# Tuning a nanobody against a bacterial UPF0033 domain-containing protein

Target sequence: MVNLIVDAKGLACPLPIVKAKKGIDSLEAGQIMEVLTTDKGSMKDFQAWVHQTKHELIEAKEDQGVFTFTVKKRS

Starting nanobody, numbered sequentially along its chain: QVQLVESGGALVQPGGSLRLSCAASGFTVRTYLMRWYRQAPGKEREWVAGMLGSEAYTSYEDSVKGRFTISRDDARNTVYLQMNSLKPEDTAVYYCNVLKRGEYWGQGTQVTVSS

Predicted starting complex, target first:
Amino acid sequence: MVNLIVDAKGLACPLPIVKAKKGIDSLEAGQIMEVLTTDKGSMKDFQAWVHQTKHELIEAKEDQGVFTFTVKKRS
Amino acid sequence: QVQLVESGGALVQPGGSLRLSCAASGFTVRTYLMRWYRQAPGKEREWVAGMLGSEAYTSYEDSVKGRFTISRDDARNTVYLQMNSLKPEDTAVYYCNVLKRGEYWGQGTQVTVSS
Repeated sequence: MVNLIVDAKGLACPLPIVKAKKGIDSLEAGQIMEVLTTDKGSMKDFQAWVHQTKHELIEAKEDQGVFTFTVKKRS
Repeated sequence: QVQLVESGGALVQPGGSLRLSCAASGFTVRTYLMRWYRQAPGKEREWVAGMLGSEAYTSYEDSVKGRFTISRDDARNTVYLQMNSLKPEDTAVYYCNVLKRGEYWGQGTQVTVSS
């Protein structure tokens, strides 16, 4: 179940991460955020961000130039 | 059902090369983030390389950059790791990984770099 969708399409580094941080800060532990991006650096940026913050990346995919990152908030 | 099966691990001499394969089923490797990890004895599993999307965006851990190449064959639904200039520190079990509504792992394939 996705609790929040963050639309960061069309935004360049670092704005997708900034929006994602703002979004996940509004969630409770165990809730799920989906982030949509088009910035080509997103794969590396989101993996690094989730690793640093200790959240869980549970899905990462791309369809027609749109990246979707699904993040589960941990405590 | 998602399945990942690694193969190609072997004993090789330092400076040698090896190509690992990860045969995938239950999803399309072209669509999802595919990753290689490795785990040396007594160490935590560490990320090695990743590939995502139709344009095959790639990234690598610094110690393998320039020596390892991730690639894929969409028709065979298979991901590869070409390992060149192998060093004893590359000795590990290598795992294939996908993030599709959860994290999935293959069984691993042993790579040993020793003279």

Every structure and binding change described here is a computed prediction rather than a measurement.

## Design 1: L52K

Problem: The starting nanobody is the first reference. Its L52, in CDR2, rests against target residues M43, K61, E62, F67 and F69. What does L52K do?

Solution: The predicted effect is strongly negative, and no reliable bound arrangement emerges. Lysine probably brings a charge where the target's methionine and phenylalanines favor a nonpolar partner.

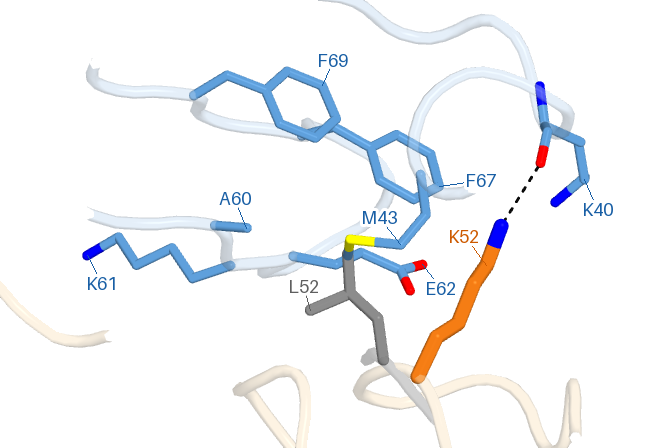
L52K near target M43, E62, F67 and F69, with the old side chain gray, the new one orange and target residues blue. Throughout, dashed lines are the polar contacts of just the one model drawn; the text follows the consensus of the predictions, so the two can differ.

## Design 2: Y32W

Problem: Nanobody Y32, in CDR1, lies against E59 and K61 on a target strand. How does Y32W fare?

Solution: It underperforms in silico. Tryptophan touches the same two residues, but nanobody R101 loses its backbone hydrogen bond to target E59. The larger ring may disturb the neighboring CDR3.

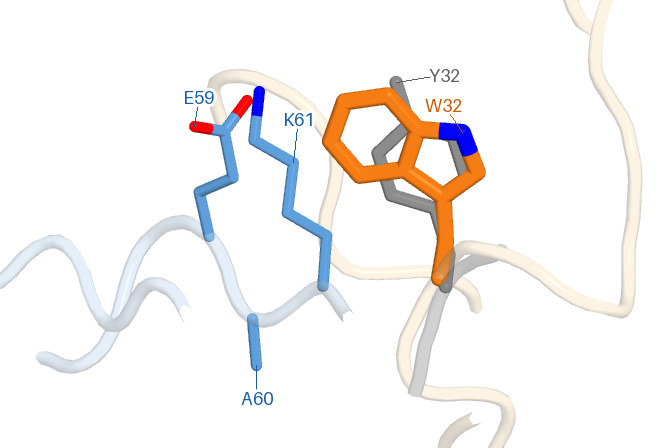
Y32W beside target E59, A60 and K61.

## Design 3: L52F

Problem: Nanobody L52 touches target M43, K61, E62, F67 and F69. What follows from L52F, which offers these residues an aromatic ring?

Solution: The replacement is predicted to diminish binding. Phenylalanine keeps target M43, K61 and F69 and adds A60, but gives up E62 and F67. Nonpolar character alone seems insufficient, and the flat ring may be the wrong shape.

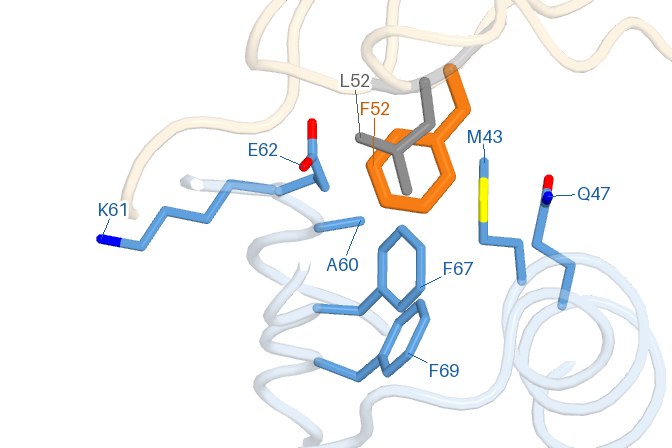
L52F among target M43, A60, K61, E62, F67 and F69.

## Design 4: G53K

Problem: Nanobody G53, in CDR2, only grazes target E62. What happens when G53K puts a positive charge near that acid?

Solution: The design underperforms badly in silico, with no dependable placement on the target. That leaves no contacts to interpret, though the loop may need glycine's small size or backbone freedom.

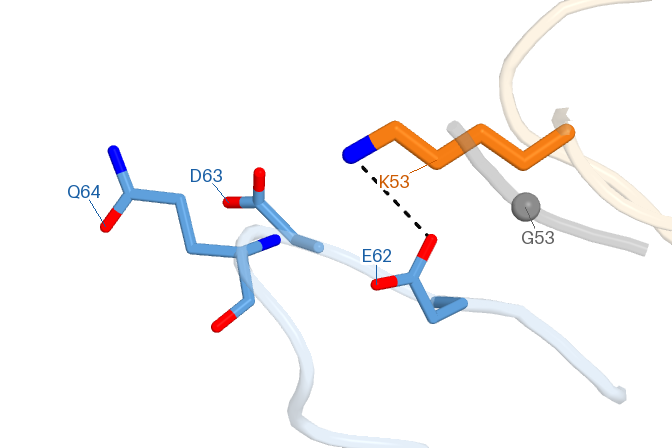
G53K near target E62, D63 and Q64.

## Design 5: L52W

Problem: Nanobody L52 spans target M43, F67 and F69 as well as strand residues K61 and E62. How does the largest side chain compare, in L52W?

Solution: It is predicted to be harmful. Tryptophan retains the three nonpolar partners but loses both strand residues. Its bulk plausibly prevents a close fit to the two surfaces at once.

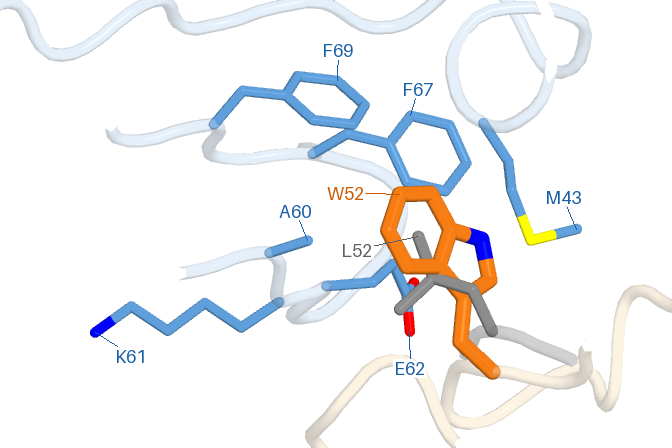
L52W with target M43, K61, E62, F67 and F69.

## Design 6: L33V

Problem: In CDR1, nanobody L33 contacts target M43 and Q47 on a helix and A60 on a strand, and forms a backbone-to-backbone hydrogen bond with A60. What is the effect of L33V?

Solution: Predicted binding falls sharply, and the complex cannot be modelled with confidence. Valine is one carbon shorter and branches next to the backbone, so it may fail to reach from the strand to the helix.

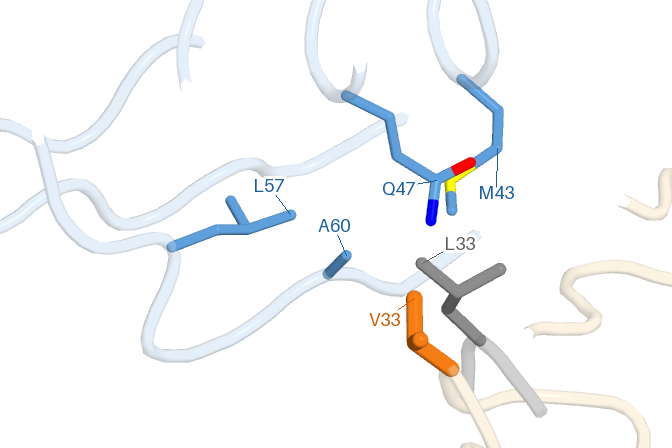
L33V near target M43, Q47, L57 and A60.

## Design 7: L52P

Problem: L52P swaps the nanobody leucine that meets target M43, K61, E62, F67 and F69 for a small, rigid ring. What results?

Solution: The replacement is predicted to be harmless, with no clear gain, so the reference stays. Proline touches only target M43 and E62. However, nanobody R30 gains a salt bridge with target D63, nanobody T31 meets that same residue, and nanobody Y57 reaches target E62. These additions may offset the lost packing.

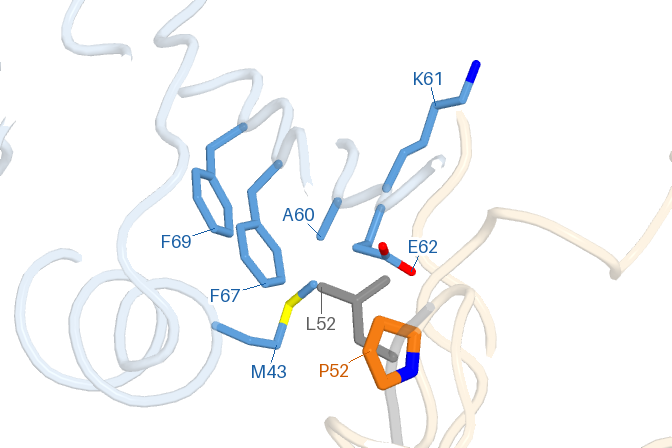
L52P with target M43, K61, E62, F67 and F69.

## Design 8: L52I

Problem: L52I keeps the size of nanobody L52 but moves its branch point. How does this play out against target M43, K61, E62, F67 and F69?

Solution: The design outperforms the reference in silico and takes its place. Isoleucine holds target M43, K61, E62 and F67 while trading F69 for A60. Its compact shape probably sits better against the target strand without giving up the helix.

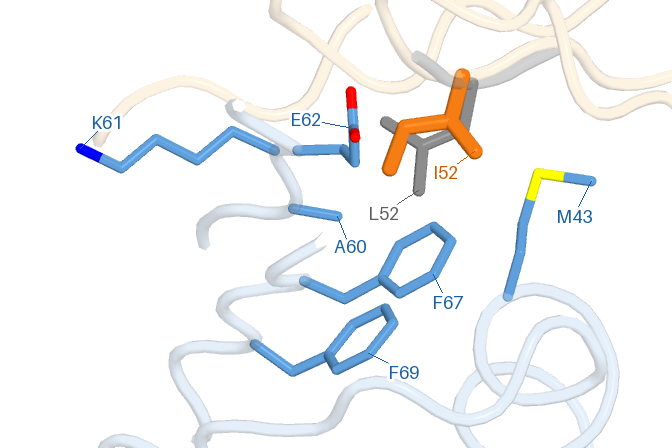
L52I among target M43, A60, K61, E62, F67 and F69.

## Design 9: T58N

Problem: The reference now carries I52. Its T58, in CDR2, makes only glancing contact with target M43. What does T58N do?

Solution: The predicted effect is neutral, and the replacement is not kept. Asparagine also just brushes target M43, suggesting that this position is peripheral to the interface.

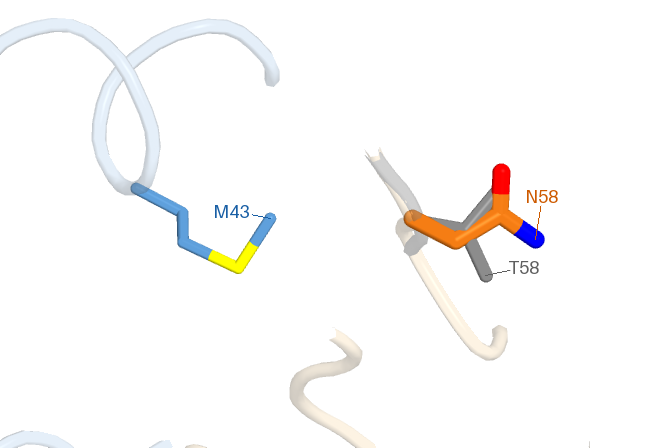
T58N near target M43.

## Design 10: L33R

Problem: Nanobody L33 nestles against target M43, Q47 and A60, with a backbone bond to the last. How does a long, charged side chain do, in L33R?

Solution: It is predicted to diminish binding. Arginine keeps its contacts with target M43 and A60, including the bond, but loses Q47. Nanobody R35 also loses its hydrogen bond to target Q47, and nanobody Y57 leaves target K40. New hydrogen bonds from nanobody S54 to target E62 and Q64, and from nanobody E55 to target E62, do not compensate. Arginine likely unsettles the fit along the helix.

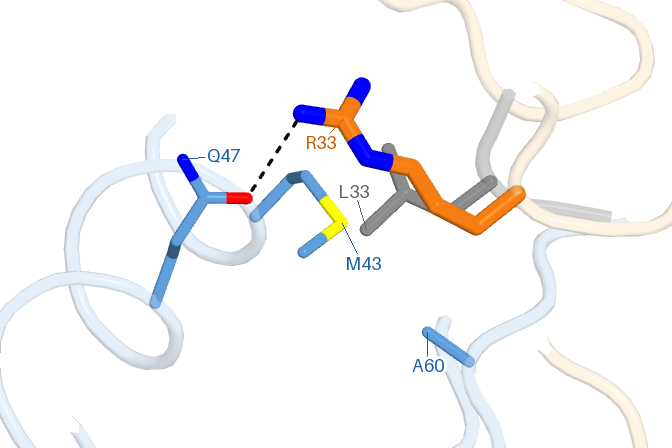
L33R with target M43, Q47 and A60.

## Design 11: G102V

Problem: Nanobody G102, in CDR3, shares a backbone-to-backbone hydrogen bond with target I58. What comes of adding a side chain through G102V?

Solution: The predicted effect is negative. Valine loses the bond and scarcely meets target I58, while the backbone bond between nanobody L99 and target A60 also disappears. Glycine probably permits a loop shape that lines CDR3 up with the target strand.

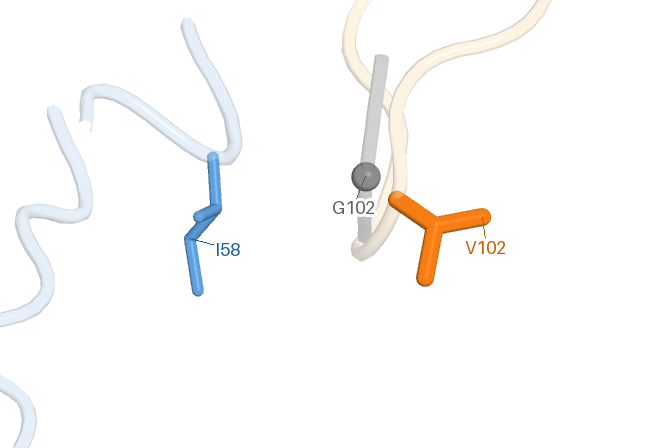
G102V beside target I58.

## Design 12: L33F

Problem: L33F puts a larger nonpolar group where nanobody L33 touches target M43, Q47 and A60. How does it compare?

Solution: This design underperforms in silico. Phenylalanine preserves all three contacts and the backbone bond to target A60, but nanobody I52 slips off target E62. The contacts explain little here, although the ring may crowd I52, which shares target M43 and A60 with it.

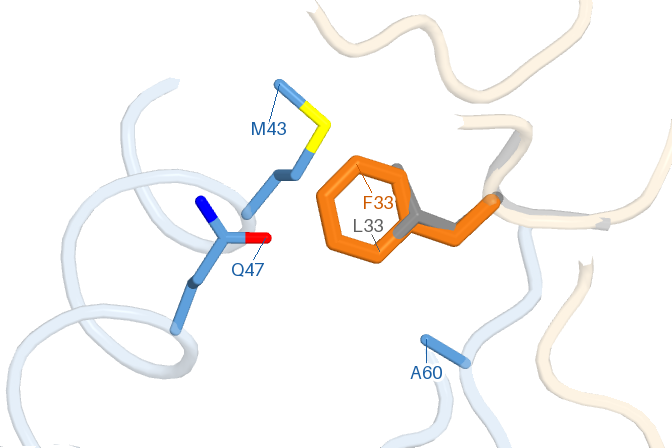
L33F against target M43, Q47 and A60.

## Design 13: S54T

Problem: Nanobody S54, in CDR2, hydrogen bonds to target E62 through both backbone and side chain. What does the extra methyl group of S54T change?

Solution: The replacement is predicted to boost binding, and this design becomes the reference. Threonine makes backbone hydrogen bonds with target E62, leans on D63 and hydrogen bonds to the backbone of Q64. Nanobody E55 also gains contact and a backbone bond with target E62, despite their like charges. Meanwhile, nanobody T31 leaves target K61, and nanobody L99 loses its backbone bond to target A60. Threonine's branching may steady CDR2 where the target strand turns into a loop, outweighing those losses.

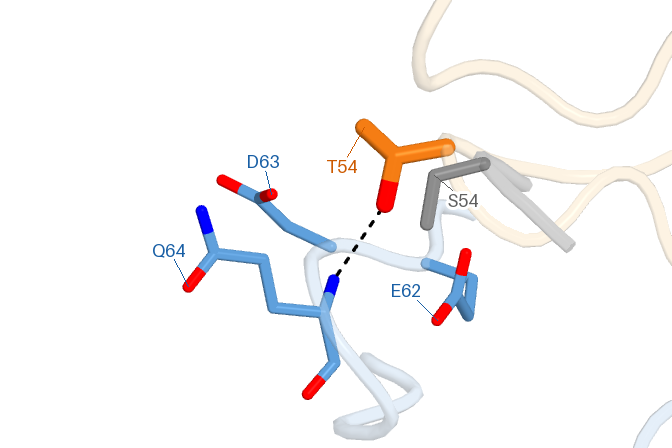
S54T with target E62, D63 and Q64.

## Design 14: R35P

Problem: The reference now carries I52 and T54. Its R35, in CDR1, hydrogen bonds to Q47 on the target helix. What is the outcome of R35P?

Solution: It is predicted to be very harmful. Proline makes no lasting contact with the target, and nanobody R101 loses its backbone bond to target E59. Proline also lacks a backbone NH and may distort the nanobody's own strand, so the missing Q47 bond need not be the whole cause.

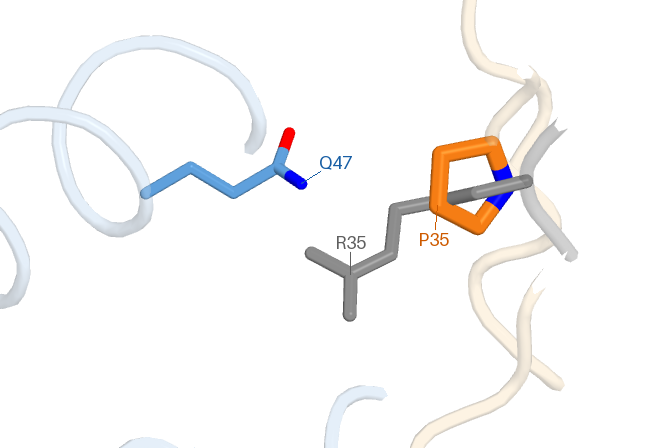
R35P near target Q47.

## Design 15: I52Y

Problem: Nanobody I52 fits against target M43, A60, K61, E62 and F67. What happens with I52Y, an aromatic ring bearing a hydroxyl?

Solution: The predicted effect is strongly negative. Tyrosine keeps target M43, E62 and F67 but drops A60 and K61. Nanobody T54 loses its backbone-to-backbone bond with target E62 and its hold on D63 and Q64, although nanobody L99 regains its bond to target A60. As with the other aromatics here, bulk probably spoils the seating of CDR2.

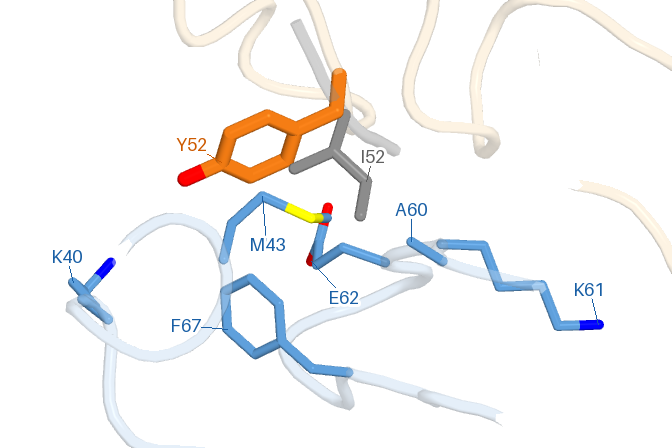
I52Y among target M43, A60, K61, E62 and F67.

## Design 16: Y32W

Problem: Nanobody Y32 still lies against target E59 and K61. How does Y32W fare in a reference that carries I52 and T54?

Solution: It underperforms by a wide margin in silico. Tryptophan touches the same pair, and nanobody L99 even recovers its backbone bond to target A60, so the contacts do not account for the drop. Tyrosine is preferred in both backgrounds.

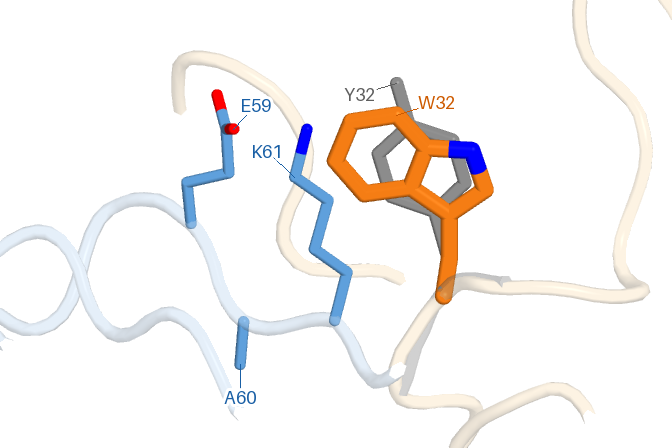
Y32W next to target E59, A60 and K61.

## What this target wants from a binder

The best design overall is design 13, which combines L52I + S54T. It far outperforms the starting nanobody in silico, though its predicted interface is only moderately confident.

Final sequence: QVQLVESGGALVQPGGSLRLSCAASGFTVRTYLMRWYRQAPGKEREWVAGMIGTEAYTSYEDSVKGRFTISRDDARNTVYLQMNSLKPEDTAVYYCNVLKRGEYWGQGTQVTVSS

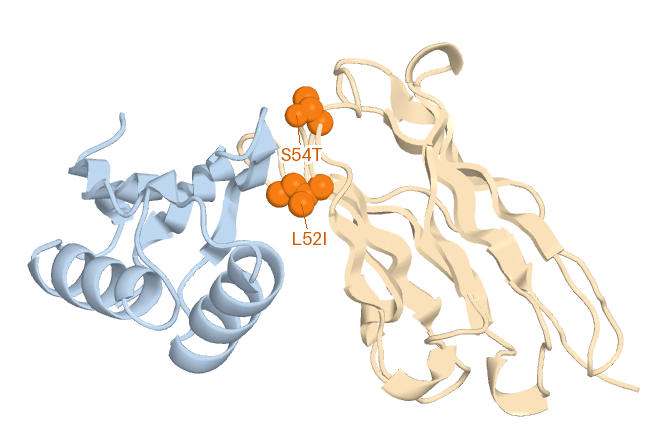
The whole final complex, with the target pale blue, the nanobody pale orange and the side chains that differ from the start as orange spheres.

The predictions favor a binder that follows the target strand from I58 to E62 with backbone hydrogen bonds, supplied here by nanobody T31, L33, T54, R101 and G102. Nanobody L99 and Y32 add side-chain contact along that strand, and Y57 covers target K40, E62 and F67.

Around target M43 and A60, they favor medium-sized aliphatic side chains. Leucine does best among the residues tried at nanobody position 33, and isoleucine at 52, where proline roughly matches leucine. At the polar margins, the preference is for threonine at nanobody 54, facing target E62 to Q64, and for keeping R35 opposite target Q47. Nanobody position 58 accepts either threonine or asparagine.

The predictions argue against aromatic rings or positive charges at nanobody 33 and 52, valine at 33, tryptophan at 32 and proline at 35. Nanobody G53 and G102 also seem best left alone, though each faces only one alternative here. The predicted gains both come from small changes in side-chain shape that preserve the original chemistry.